# A nanobody against a helix-destabilizing protein

The nanobody covers a surface made mostly of β-strands, where aromatic and aliphatic side chains lie among lysines and arginines. This surface belongs to a helix-destabilizing protein from Gammaproteobacteria.

Target sequence: MIRALVTGTLHNDPQARTSQNGKPFTTGKLKADATENGIVWVSLIGFQETGERLAALKAGQAISISGRAKLTAWLDKAGDPQAGLDVVIDELVTLRPKPKPKTEPAQAGFDDELTI

Starting nanobody: EVQLVESGGGVVQPGRSLRLSCAASGFTFSSYSMHWVRQAPGKGLEWIGNIDVGGSTDYNPSLKSLVTISRDDSTNTLYLQMNSLRAEDTAIYYCARPWEPDISYPLIDLLGYWGKGTLVTVSS

Backbone model:
């Protein structure tokens, strides 16, 4: 079994779906910048609570995810081999922009840092 | 309209081999991983295996020595070769396609389009 931890940005709005057995789940696509190795595309699969959290997100949001992973491969339209990951997520953390401080002691925004 | 049509089922004697076919239409077959699933009488769905776009296969460990999955993208056809059939292999066999082209994770819940199935009966 492979487990992965990946940080990236959502490429599109996640899609809530229902399986043939009536189970809800959510799919998404994460764009992970592997720097020297270019972009790695990660297909996200979320069930139950993590699926609901994923479904509430939007394209362009930065997240970190972890879960069980499967290495995937395909040929793109030009016939070149591509590699990626399918991840059934069990942990999801949104990465938020820092609140901009005001010029007065409205620094109660520091409390926004309680989320992991 | 996505369509998957299985064929090649029937009654076979134990110990024989059988090849099932699945004719696909209504989508770009070569862009999707394709899966086989079976259901024995009175039992739940059992994932058999899949074949990815590049031809890489993955199998249910309990069936790995008995089955081979292949695809022919020029005819939009998925195949399941089964060998040394036994009575417990009696089932309806389905081919299935995921909801999305990039996902090949072996979870039945991720399969969005299914054929009607073809019955295989292994009986002497």

All structures and binding effects here are computed, and confirming them would take experiments. Numbering is sequential along each chain, and residues belong to the binder unless marked as the target's. Each round modifies the baseline, the best design so far.

## CDR3 and CDR2 at the interface

Round 1 makes D109P in CDR3, where the aspartate rests against target S19 and forms a salt bridge with target K23. Predicted binding worsens. No reliable pose emerges, plausibly because proline removes the charge and constrains the backbone.

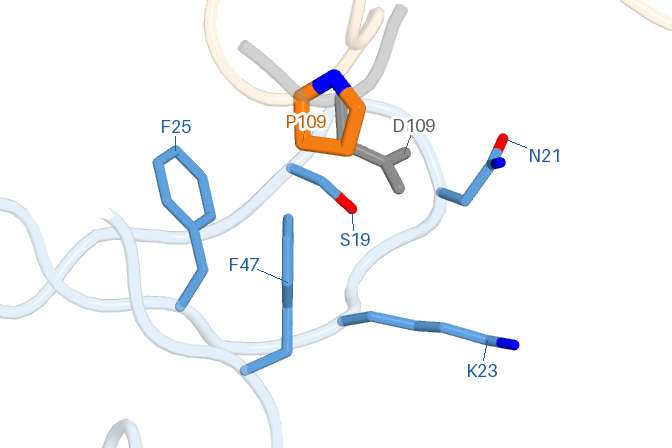
D109P, with the old side chain gray, the new one orange, and target S19, K23 and F47 among the residues in blue. Only one of the repeated predictions is pictured each time, with dashes for its possible hydrogen bonds; the text goes by what most predictions agree on, which may be fewer bonds.

Round 2 makes G54T in CDR2, where glycine only grazes target A73. The model suggests much higher affinity, and this variant becomes the baseline. T54 merely brushes target A73 and P81, but V53 gains packing against target A73 and L75, and D102 against target W74. Threonine may help indirectly, by steadying a flexible loop.

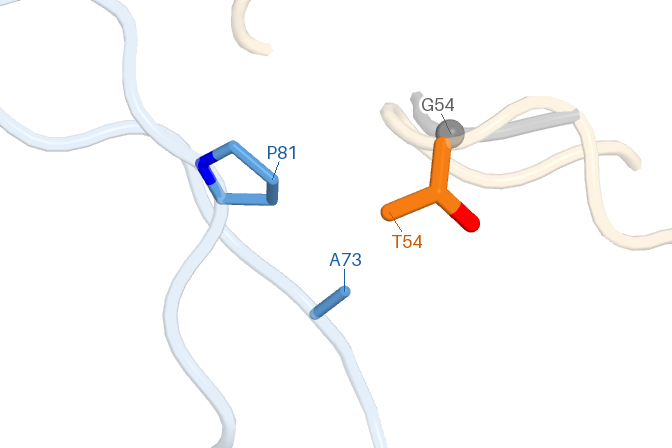
G54T beside target A73 and P81.

Round 3 makes D52Y in CDR2. This aspartate pairs with target K70 in the starting design, but now only skims target A73. Modelled association is strongly disfavored relative to the baseline. The binder's placement becomes uncertain, perhaps because the ring has too little room.

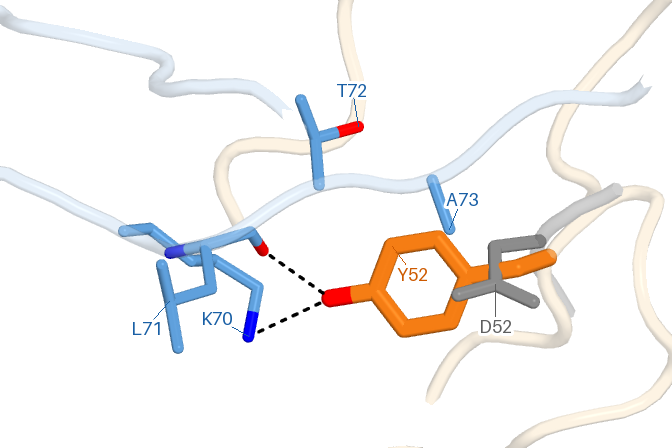
D52Y near target K70, T72 and A73.

Round 4 makes V53T, replacing a CDR2 valine that sits against target A73, W74 and L75. The variant is predicted to bind more weakly than the baseline. Threonine keeps only faint contact with target A73 and W74. The two side chains have similar shapes, so the likely cost is a hydroxyl on a nonpolar patch.

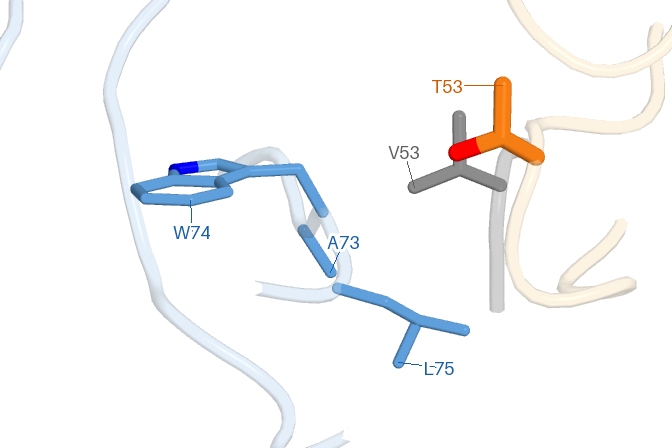
V53T beside target A73, W74 and L75.

## CDR3 across the strands

Round 5 repeats D109P with T54 present. Here the aspartate hydrogen-bonds to target S19, lies against target S19 and F47, and pairs with target K23. Computed binding worsens sharply. Again there is no dependable pose, consistent with a need for polar interactions that proline cannot supply.

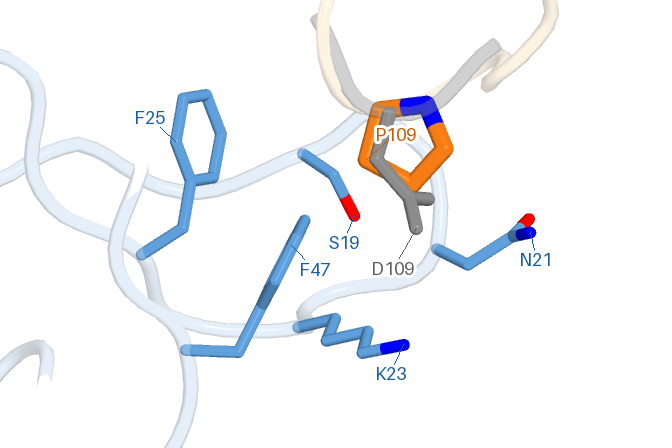
D109P laid onto the earlier design's pose, near target S19, K23 and F47.

Round 6 combines W99F and G112Q in CDR3. W99 lies against target R17 and F25, while G112 has no persistent contact in this baseline. The model puts affinity higher than before, and both mutations are carried forward. F99 keeps the same partners, and Q112 finds no steady one. Elsewhere, D102 gains a hydrogen bond to target S43, and D109 loses its bond to target S19. The smaller ring may fit better, but neither mutation can be credited alone.

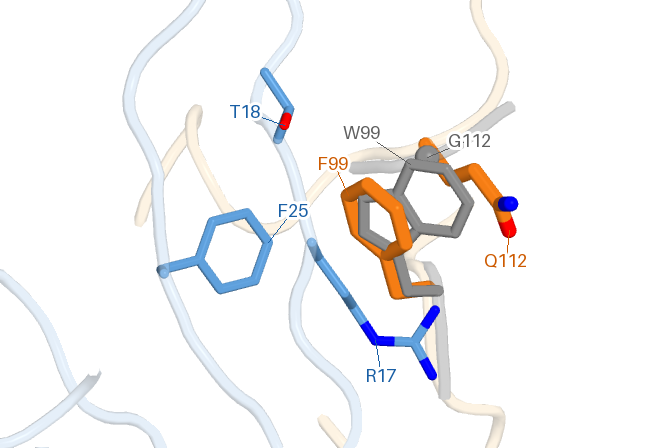
W99F and G112Q, with target R17, T18 and F25.

Round 7 makes Y105N. The tyrosine spreads across target R68, A69, K70, D86 and V88, with a backbone hydrogen bond to target D86. Predicted association is far less favorable than for the baseline. The model cannot place the variant with confidence, and asparagine is probably too small and polar to cover this broad patch.

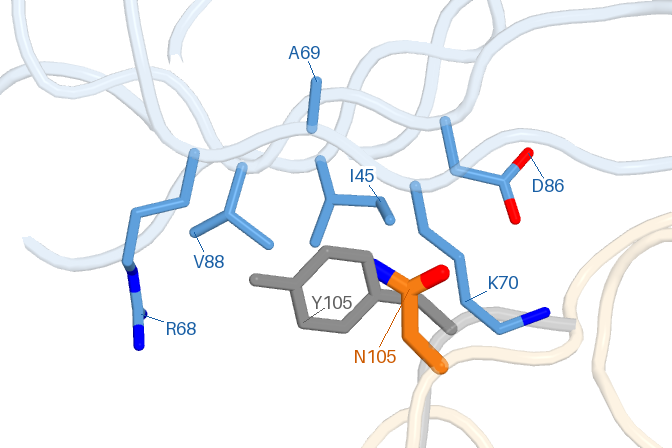
Y105N laid onto the earlier design's pose, near target R68, K70, D86 and V88.

Round 8 pairs Y105W, on that same patch, with L107Q, which replaces a leucine resting on target F47. This variant is expected to bind much more weakly. It has no trustworthy pose. Tryptophan may be too bulky, or glutamine too polar for the target's phenyl ring, but the effects cannot be separated.

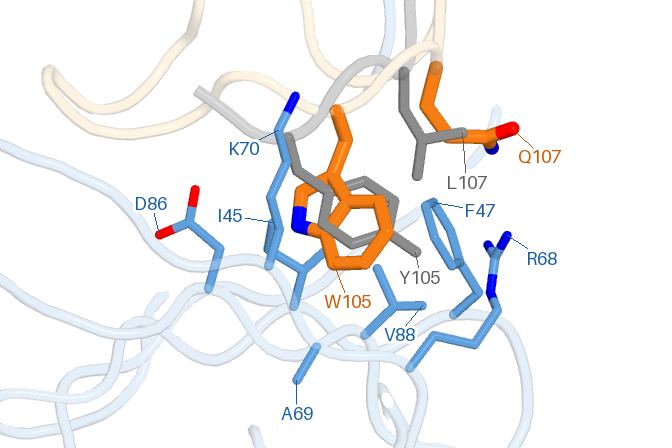
Y105W and L107Q, with target F47, R68, K70 and D86.

Round 9 makes D102Y. The aspartate forms a salt bridge with target K29, a hydrogen bond to target S43 and a backbone hydrogen bond to target T72, and it leans on target W74. Predicted binding improves, and Y102 joins the baseline. Tyrosine keeps the contacts with target T72 and W74 but gives up the others, while Y105 gains packing on target I45. Aromatic packing may be worth more here than polar interactions for which water competes.

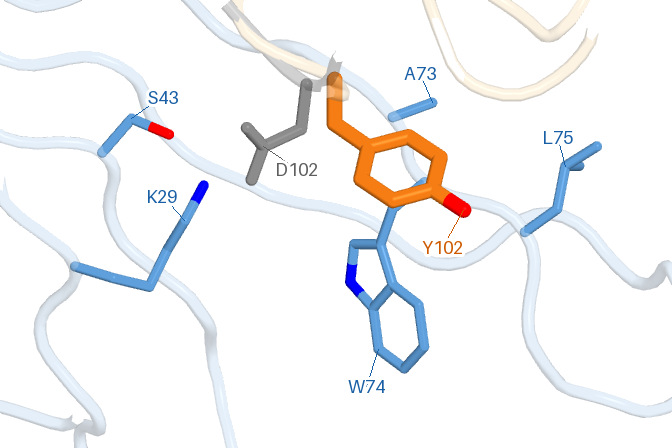
D102Y among target K29, S43 and W74.

Round 10 makes F99V, replacing the ring that meets target R17 and F25. The model suggests that affinity falls far below the baseline. Valine reaches only target R17, and I103 loses contact with target I45. A short, branched side chain seems unable to span the gap to target F25.

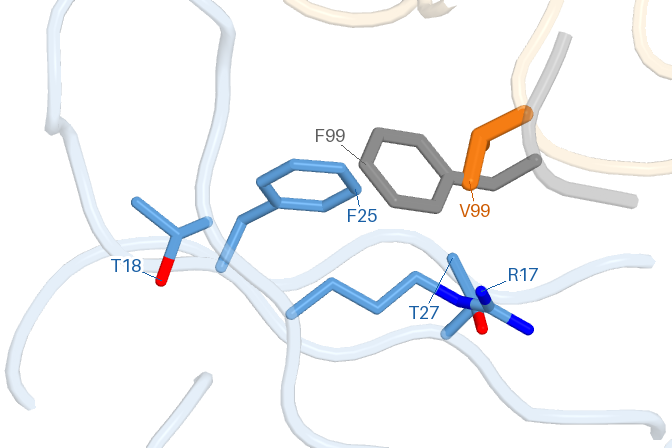
F99V near target R17, F25 and T27.

Round 11 combines F99Y and Y105R. F99 contacts target R17 and F25, and Y105 covers target I45, R68, A69, K70, D86 and V88. Computed association is heavily disfavored, and no convincing pose is found. Arginine may be repelled by target R68 and K70, although the added hydroxyl at position 99 could also contribute.

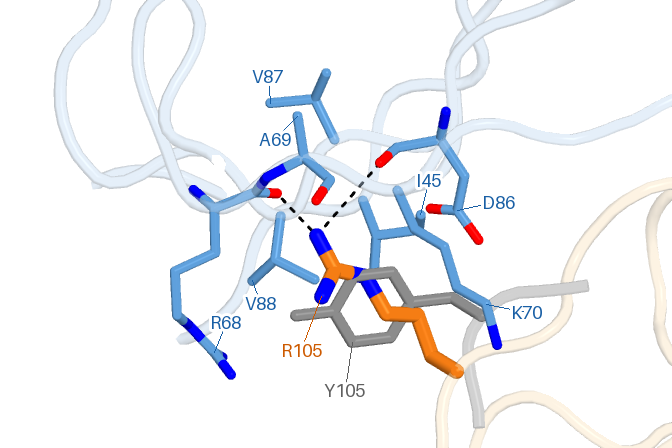
Y105R among target I45, R68, K70 and D86.

Round 12 makes D109Y, where the aspartate still touches target S19 and F47 and pairs with target K23. The variant is predicted to bind far more weakly, and its pose is unresolved. Tyrosine lacks proline's backbone constraint, so loss of the negative charge is a plausible cause common to both substitutions.

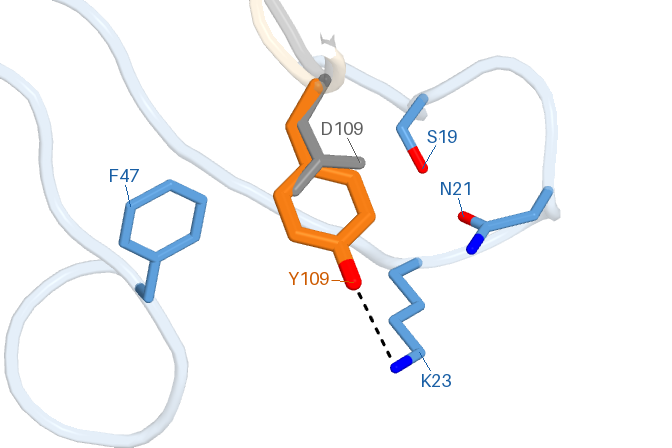
D109Y near target S19, K23 and F47.

## The contact faces of CDR2 and CDR3

Round 13 combines T54K and S104R. T54 lightly touches target A73 and P81, while S104 hydrogen-bonds to target K70 and T72 and has a backbone bond to target D86. Modelled binding worsens greatly.

K54 grazes target W74 and L75. R104 keeps the backbone bond and lies against target K70, but serine's other hydrogen bonds vanish. D58 gains a salt bridge with target K70, yet V53 loses target A73, Y102 its bond to target T72, and I103 its packing on target S43. Either long, positive side chain could be displacing its neighbors.

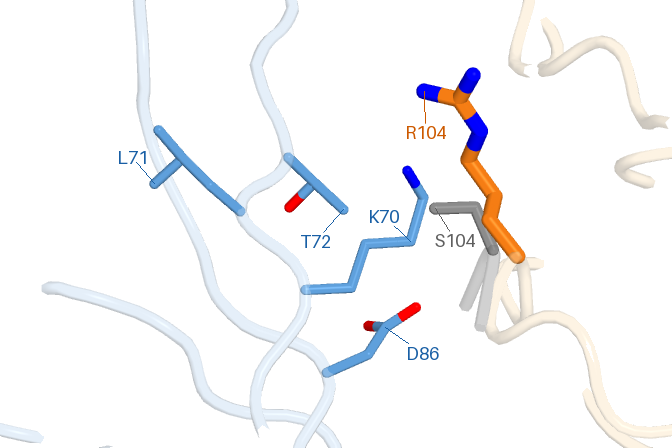
S104R near target K70, T72 and D86.

Round 14 makes I103F in CDR3, where isoleucine nestles against target S43 and I45. The model leaves affinity lower than before. Phenylalanine keeps both partners and adds target D86, but E100 loses its hydrogen bond and packing with target T27, and Y105 loses target I45. The larger ring appears to gain contact at the expense of the surrounding loop.

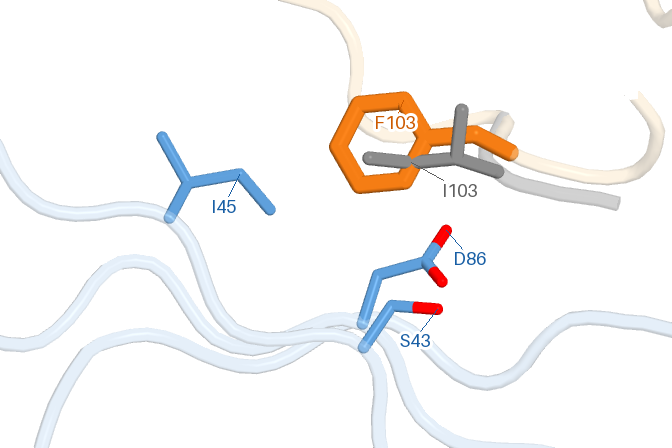
I103F beside target S43, I45 and D86.

Round 15 makes L110G, replacing a CDR3 leucine that bridges target F25 and I45. Predicted association is strongly disfavored relative to the baseline. No firm pose results, probably because glycine leaves a hydrophobic gap and loosens the loop.

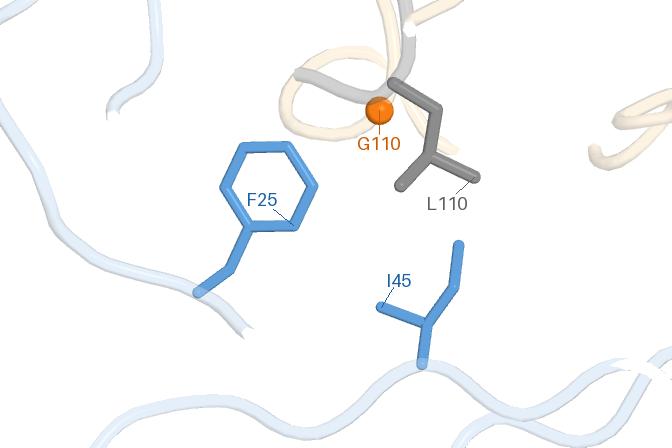
L110G beside target F25 and I45.

Round 16 combines Y102L and I103K. Y102 contacts target T72 and W74, and I103 contacts target S43 and I45. The variant is expected to bind much less tightly, and its placement is unreliable. Losing the aromatic ring, putting a charge against target I45, or both could be responsible.

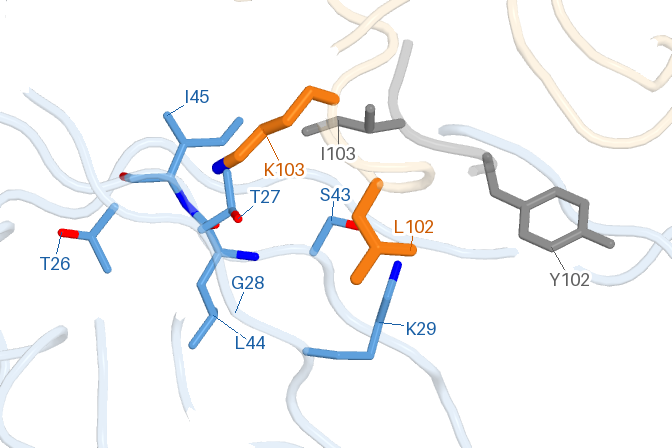
Y102L and I103K laid onto the earlier design's pose, near target T27, K29, S43 and I45.

Round 17 makes D58K in CDR2, where the aspartate has only marginal contact with target K70. Computed binding deteriorates sharply, with no well-defined pose. So light a contact does not explain the loss, though reversing the charge near a target lysine could introduce repulsion.

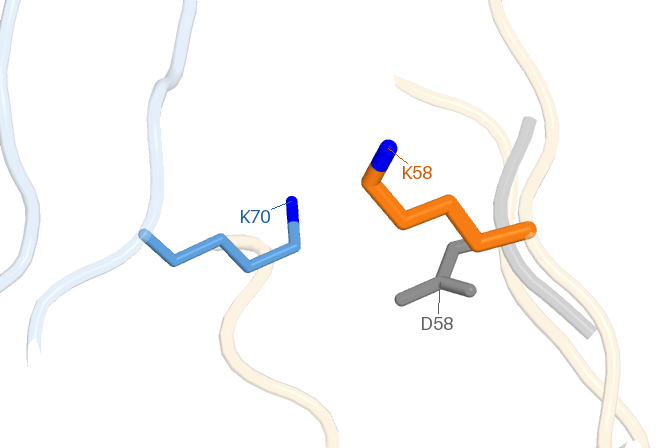
D58K near target K70.

Round 18 makes V53K, at the valine lying on target A73, W74 and L75. The model suggests far lower affinity and cannot settle on a pose. Taken with V53T, this implies that the patch prefers a nonpolar partner and tolerates a long, charged one especially poorly.

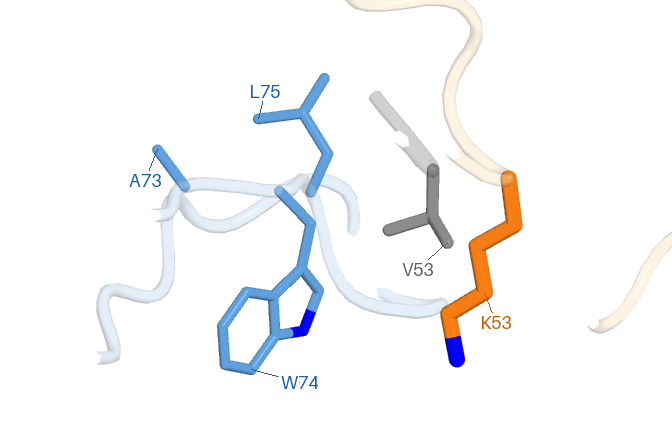
V53K beside target A73, W74 and L75.

## The whole interface

The best design in the series is the baseline from round 9, carrying G54T, W99F, D102Y and G112Q. It is predicted to bind far better than the starting nanobody, and its interface is modelled with confidence.

Final sequence: EVQLVESGGGVVQPGRSLRLSCAASGFTFSSYSMHWVRQAPGKGLEWIGNIDVTGSTDYNPSLKSLVTISRDDSTNTLYLQMNSLRAEDTAIYYCARPFEPYISYPLIDLLQYWGKGTLVTVSS

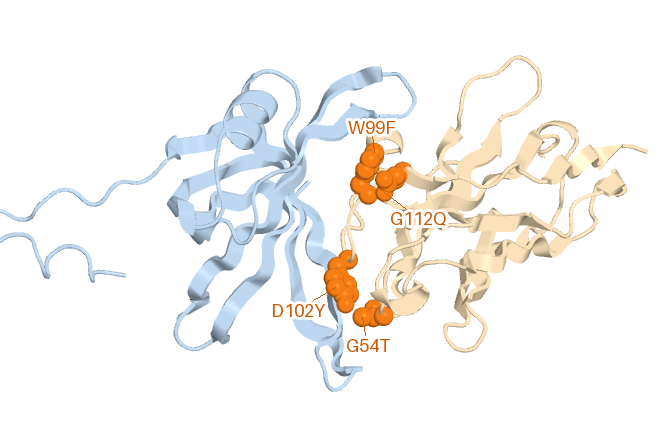
The final complex, with the target pale blue, the binder pale orange and side chains that differ from the start as orange spheres.

The predictions favor a CDR3 that lays well-fitted hydrophobic side chains across the target's strands. Aromatic rings suit position 99 against target R17 and F25, position 102 against target W74, and position 105 on the patch around target K70 and V88. Aliphatic I103 and L110 cover target I45, and L107 meets target F47. In CDR2, the model prefers nonpolar valine at 53, and threonine over glycine at 54.

Polar contacts complete the interface: acidic D109 faces target K23, and small S104 hydrogen-bonds to target K70 and T72. E100 pairs with target R17, although it is never varied, and positions 104 and 107 are changed only in combination.

The predictions argue against adding bulk at 52 or 103, shrinking 105 or 110, removing the ring at 99, or giving up the acid at 109. They also discourage added positive charge on this lysine- and arginine-bearing surface, since every variant that introduces it, alone or with another mutation, is predicted to bind far more weakly.